The target was NADH:ubiquinone oxidoreductase from Pseudomonadaceae, possibly just one domain of it: MRTIRYALILVPFFLLANNPAFAGACLIESDDDQLPIRLCQQNMTIPDNLFHDSFCQPQIPERSFSITEVESCPAGAYGVCVGARTEGVGYQQSIYYYSDADDAKYLQVYCEDVSDGEWQVPAQ

The starting antibody Fv, with its heavy chain (HC) and light chain (LC) each numbered sequentially, was: VH: QVQLQQSGAELVRPGTSVKMSCKAAGYVSLKRAFGWIKQRPGHGLEWIGDIYPYYDLENYNEKFKVKATLTADTSSVTAYMQLSSLTSEDSAIYYCTREKRRALRYWGQGTLVTVSA VL: DIVMTQSPSSLAMSVGQKVTLSCKSSQSLLFGFFGQYSLAWYQQKPGQSPKMLVYFASTRMSGVPDRFIGSGSGTDFTLTISSVQAEDLADYFCQQYLMFTITFGAGTKLELK

The two are predicted to dock like this:
């Protein structure tokens, strides 16, 4: 639980504008770790090549990740950061979290304080 | 702009506790953290911890986890820090901060704590 | 824990000289994909509270003079004062905020000749 806080920095975040067509998504999973990571980045406004080459590339030196390109993020997220942004750029994505629901408070703080996104809890 | 007003200086004896306050004024989001920083001459700046009142979330530096207790009152927008089992090593200036994106944007004037035998 | 190492510990300079302060972290401070580094610089004048000058390694706070220039990447960061003024006498601290913990460098004292 204490070490799960490192997962909060694995992916960039960006803020929502209304409803452009999604250009795809990437499912990010840690390979083999005491602390598994499973999240999905849903593209909103990022040019396709930039999304896949830069945004879908976790940058933690001691961790390996499986990155799977999908059309849309799967159901079952316990929380979503809608319209996550990186300061200084207008690009937006939504980030779906599936692993370690005990991190929800920290992820909500990151979503709203750091990424200027909106934290949502999916129905069901 | 945010202004932070900290409580006045404290002269206390070893083995006792002290509780200090930090009141935010101006337009203040409850979703931002109040942070606490210790400064002694020759020891630089030490982060004690922070509290996110809206999220009911506290983060502590492990060094201070037993020494310090962080609380907040959302109605008055006031953060509190209690230091327990005071020793001479706790004599310092204690700053409160308001965080944005984890950077320490706003600083109070500091509360001087003097632990005197 | 991310260790922050500042150098030099103190520096004496004349008004108008260029000053470069170093801050090194024990691991990369990269957050995200566009070179956003979770690194801030603070100035503390004698008898005053610290004041933030720079965040994200290179973004200057509003009201901070143009002579204060933050730069760097990865683990190596600098604060440059392009032409030191008398009012720049202070201690300077770097701070990492990559994760939910915060660490500071030990500081650099800037003195005028």

All structures and binding effects described here were computed, and none was observed in an experiment.

The first variant carried HC F34W, in CDR-H1. Once this mutation was made, the predicted interaction with the target was strengthened. Neither ring made a steady contact with the target, so the effect was presumably indirect. Across the site, LC S28 and LC F33 settled against target P61 and P58, respectively, while LC Q36 lost a hydrogen bond to the backbone of target E87. These distant changes did not clearly explain the gain. This variant became the template, the design on which further mutations were made.

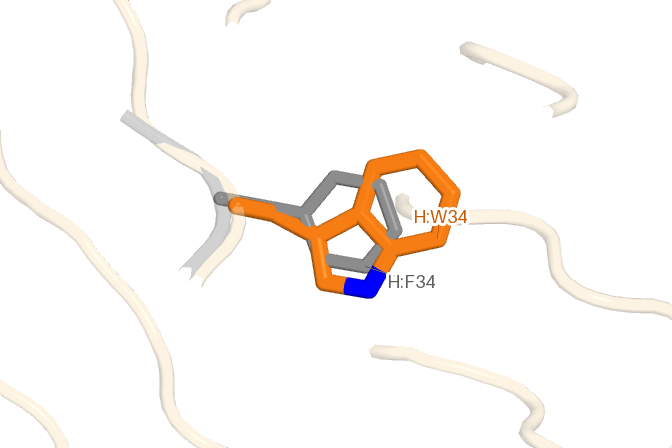
HC F34W, with no target residue near enough to draw; close-ups show the old side chain in gray, the new one in orange and target residues in blue. These views use one predicted model apiece and draw its polar contacts as dashes; only those that persist from model to model count as bonds in the text.

HC Y52N, Y55W and L57S came together in CDR-H2, and the model said they greatly weakened the interface. In the template, HC Y52 rested on target V109, HC Y55 lay against Q108 and V109 and hydrogen-bonded to E112, and HC L57 covered Y106. The variant could not be placed reliably on the target. Losing nonpolar cover for this helix, along with a tyrosine hydroxyl, was a plausible cause, though no single mutation could be blamed. The template was kept.

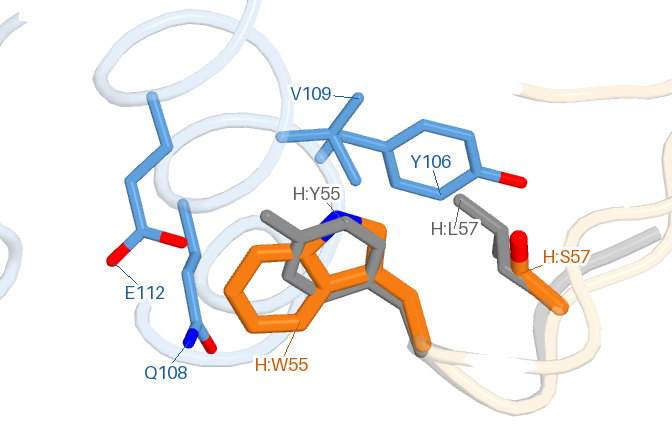
HC Y55W and L57S near target Y106, Q108, V109 and E112, with the variant laid onto the earlier design's pose.

HC R101K, in CDR-H3, left the binder with a tighter predicted grip on the target. The arginine had formed salt bridges with target E87 and D116 and a hydrogen bond to the backbone of V114. Lysine preserved these, packed against E87 and added a backbone hydrogen bond with D113, so its compact charged tip apparently suited this acidic spot. The pose also shifted, bringing LC F33 and LC M99 onto the target's N-terminal segment and drawing CDR-L1 away from target P58, Q59 and P61, so the gain may not have been purely local. HC K101 was carried forward.

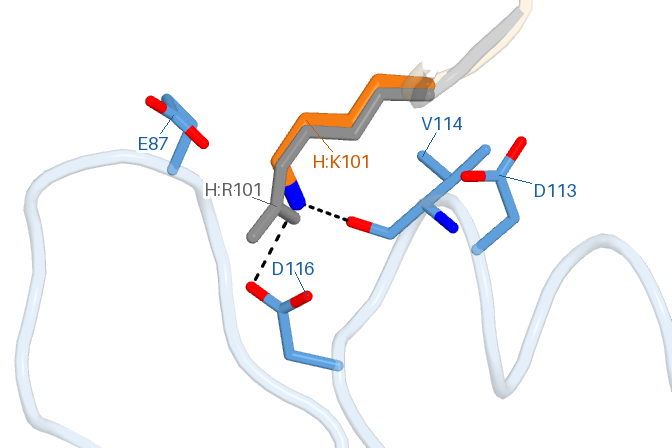
HC R101K with target E87, D113, V114 and D116, the old binder laid onto the new pose.

Per the model, LC G32Y in CDR-L1 probably left recognition of the target about the same. The glycine had only grazed target L8, I9, L10 and Y110, whereas the tyrosine packed against L39, Y97 and L107. The pose moved again, however, costing contacts with target I4 and L10 and the hydrogen bond from HC N59 to target Y106. The new packing seemed merely to replace what was lost, and the template stayed as it was.

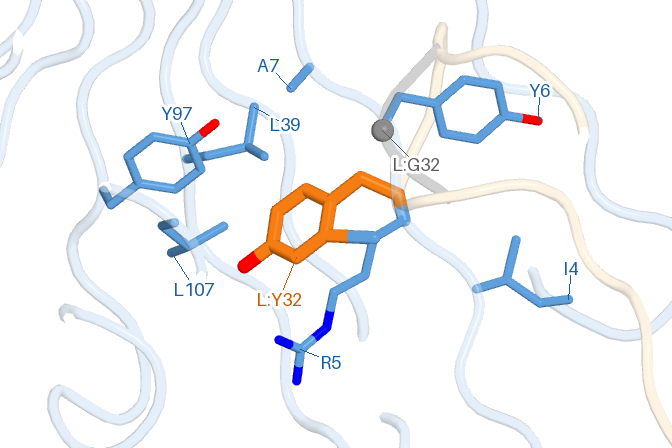
LC G32Y with target I4 to A7, L39, Y97 and L107, the old binder laid onto the new pose.

In the variant combining LC F31N, F33L and F34N, predicted recognition was better. The phenylalanines had leaned partly on the target's N-terminal segment, at L8, L10 and P12. In a shifted pose, LC N31 hydrogen-bonded to target Y110, LC L33 packed on I95 and Y110 with a backbone hydrogen bond to Q93, and LC N34 made a backbone hydrogen bond to T86. HC Y52 also gained a hydrogen bond to target D113. Smaller side chains may have let the loop seat against the target's strands, but the credit belonged to the set, which entered the template whole.

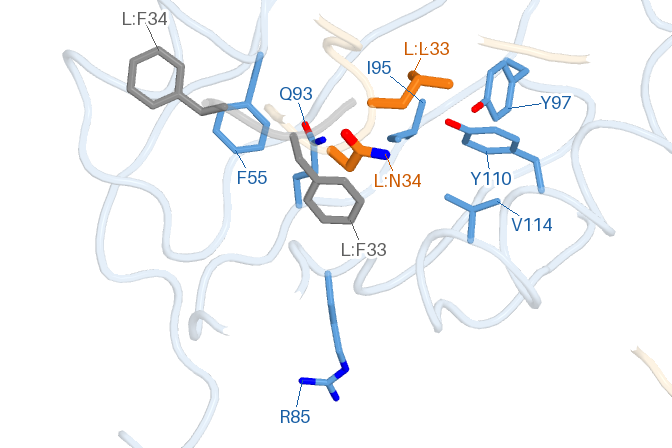
LC F33L and F34N with target F55, R85, Q93, I95, Y97, Y110 and V114, the old binder laid onto the new pose.

Once HC L57D, HC K101N and LC G32L were introduced, the predicted interaction was severely undermined, and no convincing pose emerged. HC L57 had been lying on target K105, Y106 and V109, a largely nonpolar surface ill suited to aspartate. Asparagine could not replace the salt bridges from HC K101 to target E87 and D116. Leucine may also have crowded the spot where the backbone of LC G32 bonded to target Q41 and Q93. Any of these could have contributed, and none was kept.

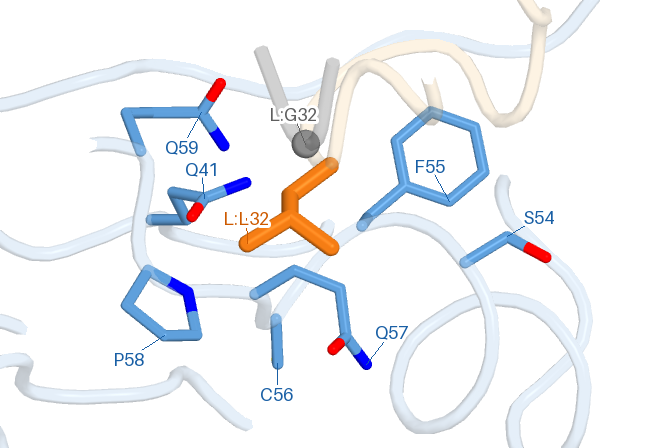
LC G32L near target Q41 and S54 to Q59, with the variant laid onto the earlier design's pose.

LC N34L and G35K were tried as a pair, and the model said they strengthened the interface. LC L34 retained the asparagine's backbone hydrogen bond to target T86 and added packing on S115. Where glycine had hardly reached target S54 and F55, LC K35 lay along F55 and hydrogen-bonded to the backbones of S54 and Q57. Lysine is well built for that job, with a nonpolar stem for the ring and an amine for backbone carbonyls. Both mutations joined the template.

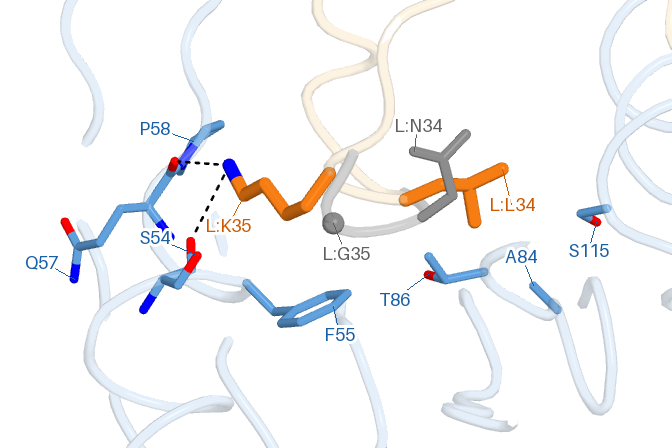
LC N34L and G35K with target S54, F55, Q57, P58, A84, T86 and S115.

HC K31E, in CDR-H1, was predicted to leave the binder holding the target far less tightly. The lysine had formed a salt bridge with target E112, and with glutamate there the model found no dependable arrangement of the complex. The reversal most likely turned attraction into repulsion, beside a helix that also carried D113. The template kept its lysine.

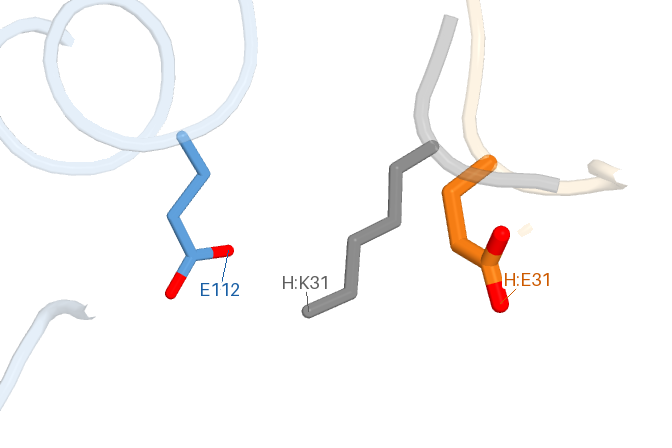
HC K31E near target E112, with the variant laid onto the earlier design's pose.

Per the model, LC L34D together with LC M61A probably impaired recognition. The aspartate kept the backbone bond to target T86 and found a hydrogen bond to Y110, but gave up the leucine's packing on S115. LC position 61, in CDR-L2, had no lasting target contact as either residue. I suspected the cost of putting a charge where leucine had packed, although an indirect effect of the alanine could not be excluded. Neither mutation was retained.

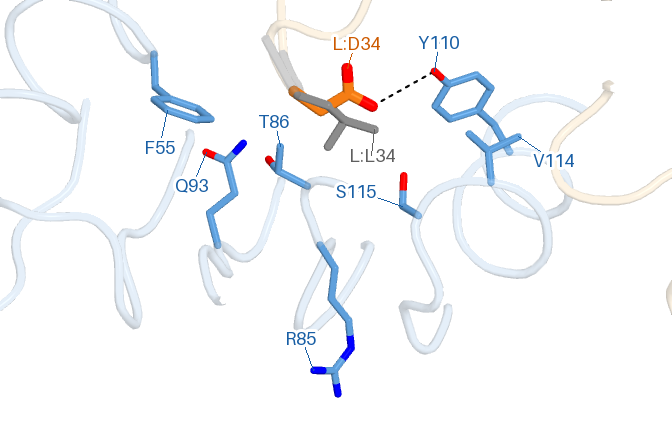
LC L34D with target F55, R85, T86, Q93, Y110, V114 and S115.

In the LC K35V and F100L variant, predicted recognition was poorer. Valine still touched target S54 and F55, but had no amine to bond with the backbones of S54 and Q57. In CDR-L3, LC F100 had spanned target Y106, V109 and Y110, while leucine reached only Y106. Each mutation gave something up, so the loss could not be divided between them, and the template was unchanged.

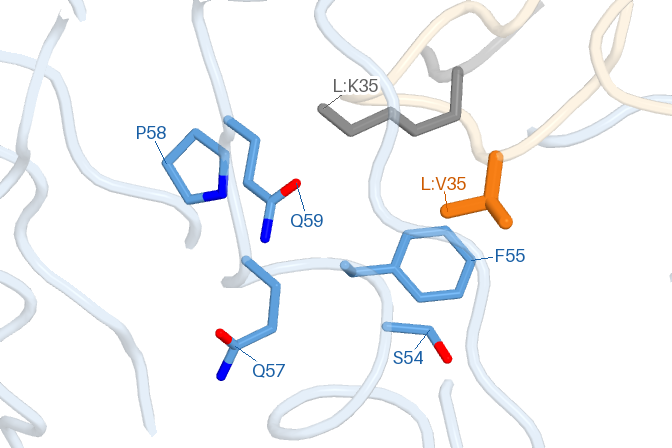
LC K35V with target S54, F55, Q57, P58 and Q59.

Once HC Y52I was made on its own, the modelled interaction was weakened. Isoleucine still sat on target V109 but lost the tyrosine's packing and hydrogen bond with D113. Nearby, HC R32 and HC D56 lost hydrogen bonds to target D113 and K105, respectively. Hydrophobicity alone was evidently not enough here, and the tyrosine, with its longer reach and polar tip, stayed.

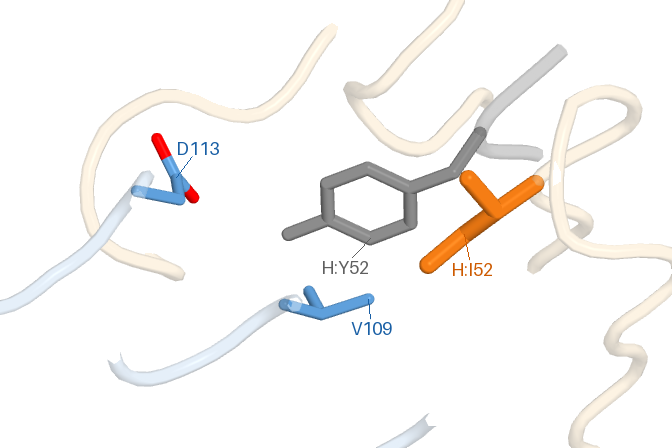
HC Y52I with target V109 and D113.

HC N59R and LC F100S came next, and the model said they weakened the interface. Arginine packed on target Y106, which the asparagine had only brushed. Serine, though, scarcely touched Y106 and left V109 and Y110 without the phenylalanine's cover. The lost ring was the likelier cause, consistent with the variant containing LC F100L, but neither experiment in the model changed that position alone. The pair was dropped.

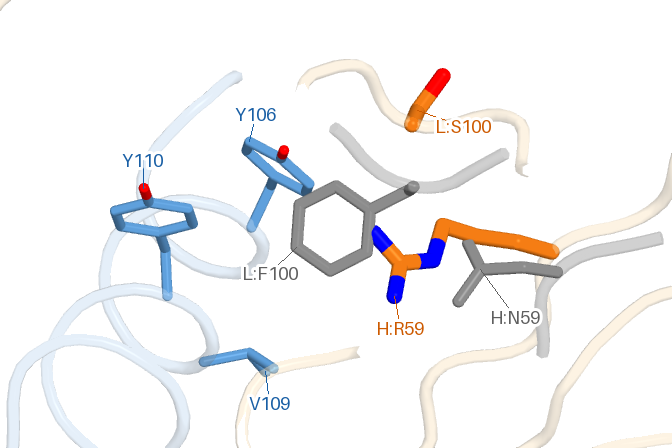
LC F100S and HC N59R with target Y106, V109 and Y110.

LC G32S left the binder with higher predicted affinity. In this template the glycine made only a glancing contact with target F55. Serine hydrogen-bonded to the backbone of Q59 and packed against I60, and LC K35 gained its own hydrogen bond to target Q59. A small polar side chain seemed able to engage this target loop without disturbing its neighbors, whereas tyrosine, in an earlier pose, had brought no net benefit. The serine was carried forward.

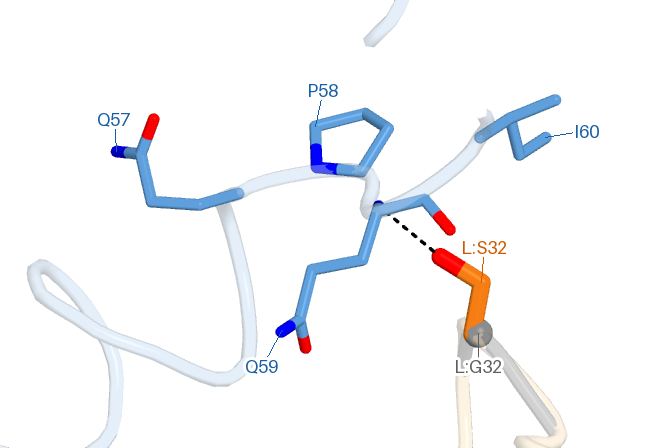
LC G32S with target Q57, P58, Q59 and I60.

Per the model, LC L34G probably impaired recognition, and by a wide margin. The backbone hydrogen bond to target T86 survived, but the leucine's packing on A84 and S115 disappeared. LC N31 and LC L33 also lost packing on target Y110 and L39, respectively. This suggested that the leucine both filled space at the interface and steadied the loop, which flexible glycine could not do. The leucine remained in the template.

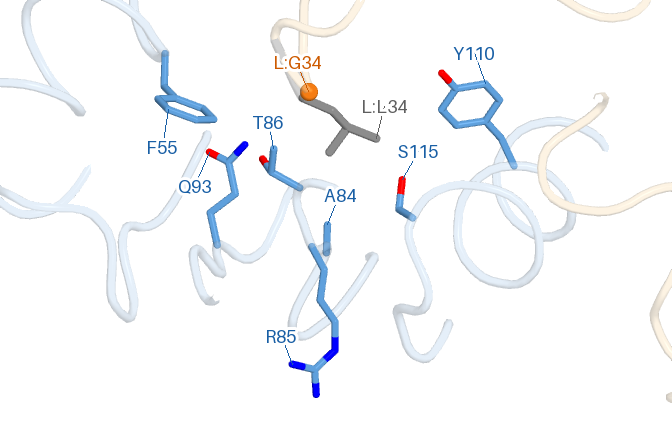
LC L34G with target F55, A84, R85, T86, Q93, Y110 and S115.

In the LC K35H variant, predicted recognition was poorer. Histidine packed on target S54 and F55 but reproduced none of the lysine's hydrogen bonds to S54, Q57 and Q59, and LC S32 lost its bond to the backbone of target Q59. As with valine, packing without a long, amine-tipped side chain appeared insufficient, so the lysine was kept.

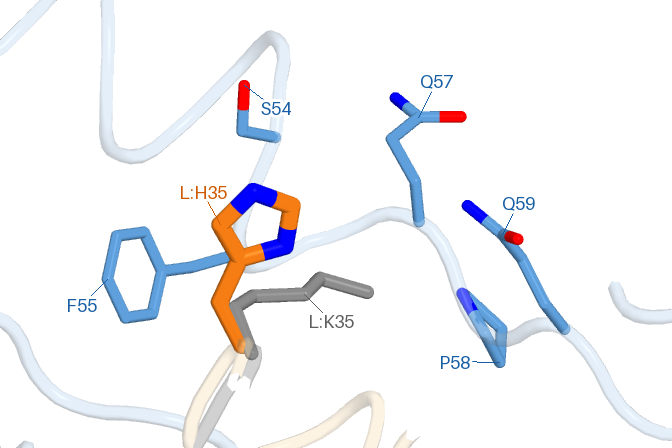
LC K35H with target S54, F55, Q57, P58 and Q59.

The best design overall was the LC G32S variant, which had a confidently modelled interface and was predicted to bind far better than the start. It differed from the starting Fv by HC F34W and R101K and by LC F31N, G32S, F33L, F34L and G35K.

Its sequence was: VH: QVQLQQSGAELVRPGTSVKMSCKAAGYVSLKRAWGWIKQRPGHGLEWIGDIYPYYDLENYNEKFKVKATLTADTSSVTAYMQLSSLTSEDSAIYYCTREKKRALRYWGQGTLVTVSA VL: DIVMTQSPSSLAMSVGQKVTLSCKSSQSLLNSLLKQYSLAWYQQKPGQSPKMLVYFASTRMSGVPDRFIGSGSGTDFTLTISSVQAEDLADYFCQQYLMFTITFGAGTKLELK

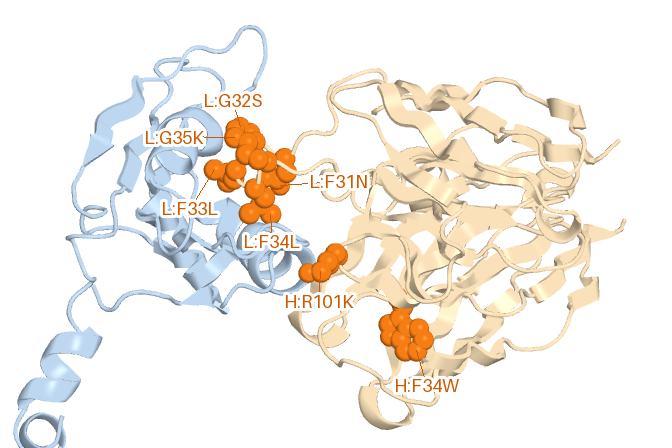
The whole final complex, with the target pale blue, the binder pale orange and the side chains that differ from the start as orange spheres.

Taken together, the predictions favored positive charge facing the target's acidic residues: lysine at HC 31 for E112, and lysine over arginine at HC 101 for E87 and D116. Along the target helix from K105 to D113, they favored aromatic and nonpolar cover. HC Y52 had the most direct support, while HC Y55, HC L57 and LC F100 were changed only in combinations. Tryptophan was preferred at HC 34, with no direct contact to explain it.

In CDR-L1, the predictions favored a mixed surface over the original cluster of phenylalanines. It used asparagine at LC 31 for target Y110, serine at LC 32 for Q59 and I60, leucines at LC 33 and 34 for the strands around I95 and A84, and lysine at LC 35 to lie on F55 and bond with the nearby backbone. They argued against an acid at HC 31, glycine at LC 34, and replacements at HC 52 or LC 35 that kept some packing but surrendered the hydrogen bonds.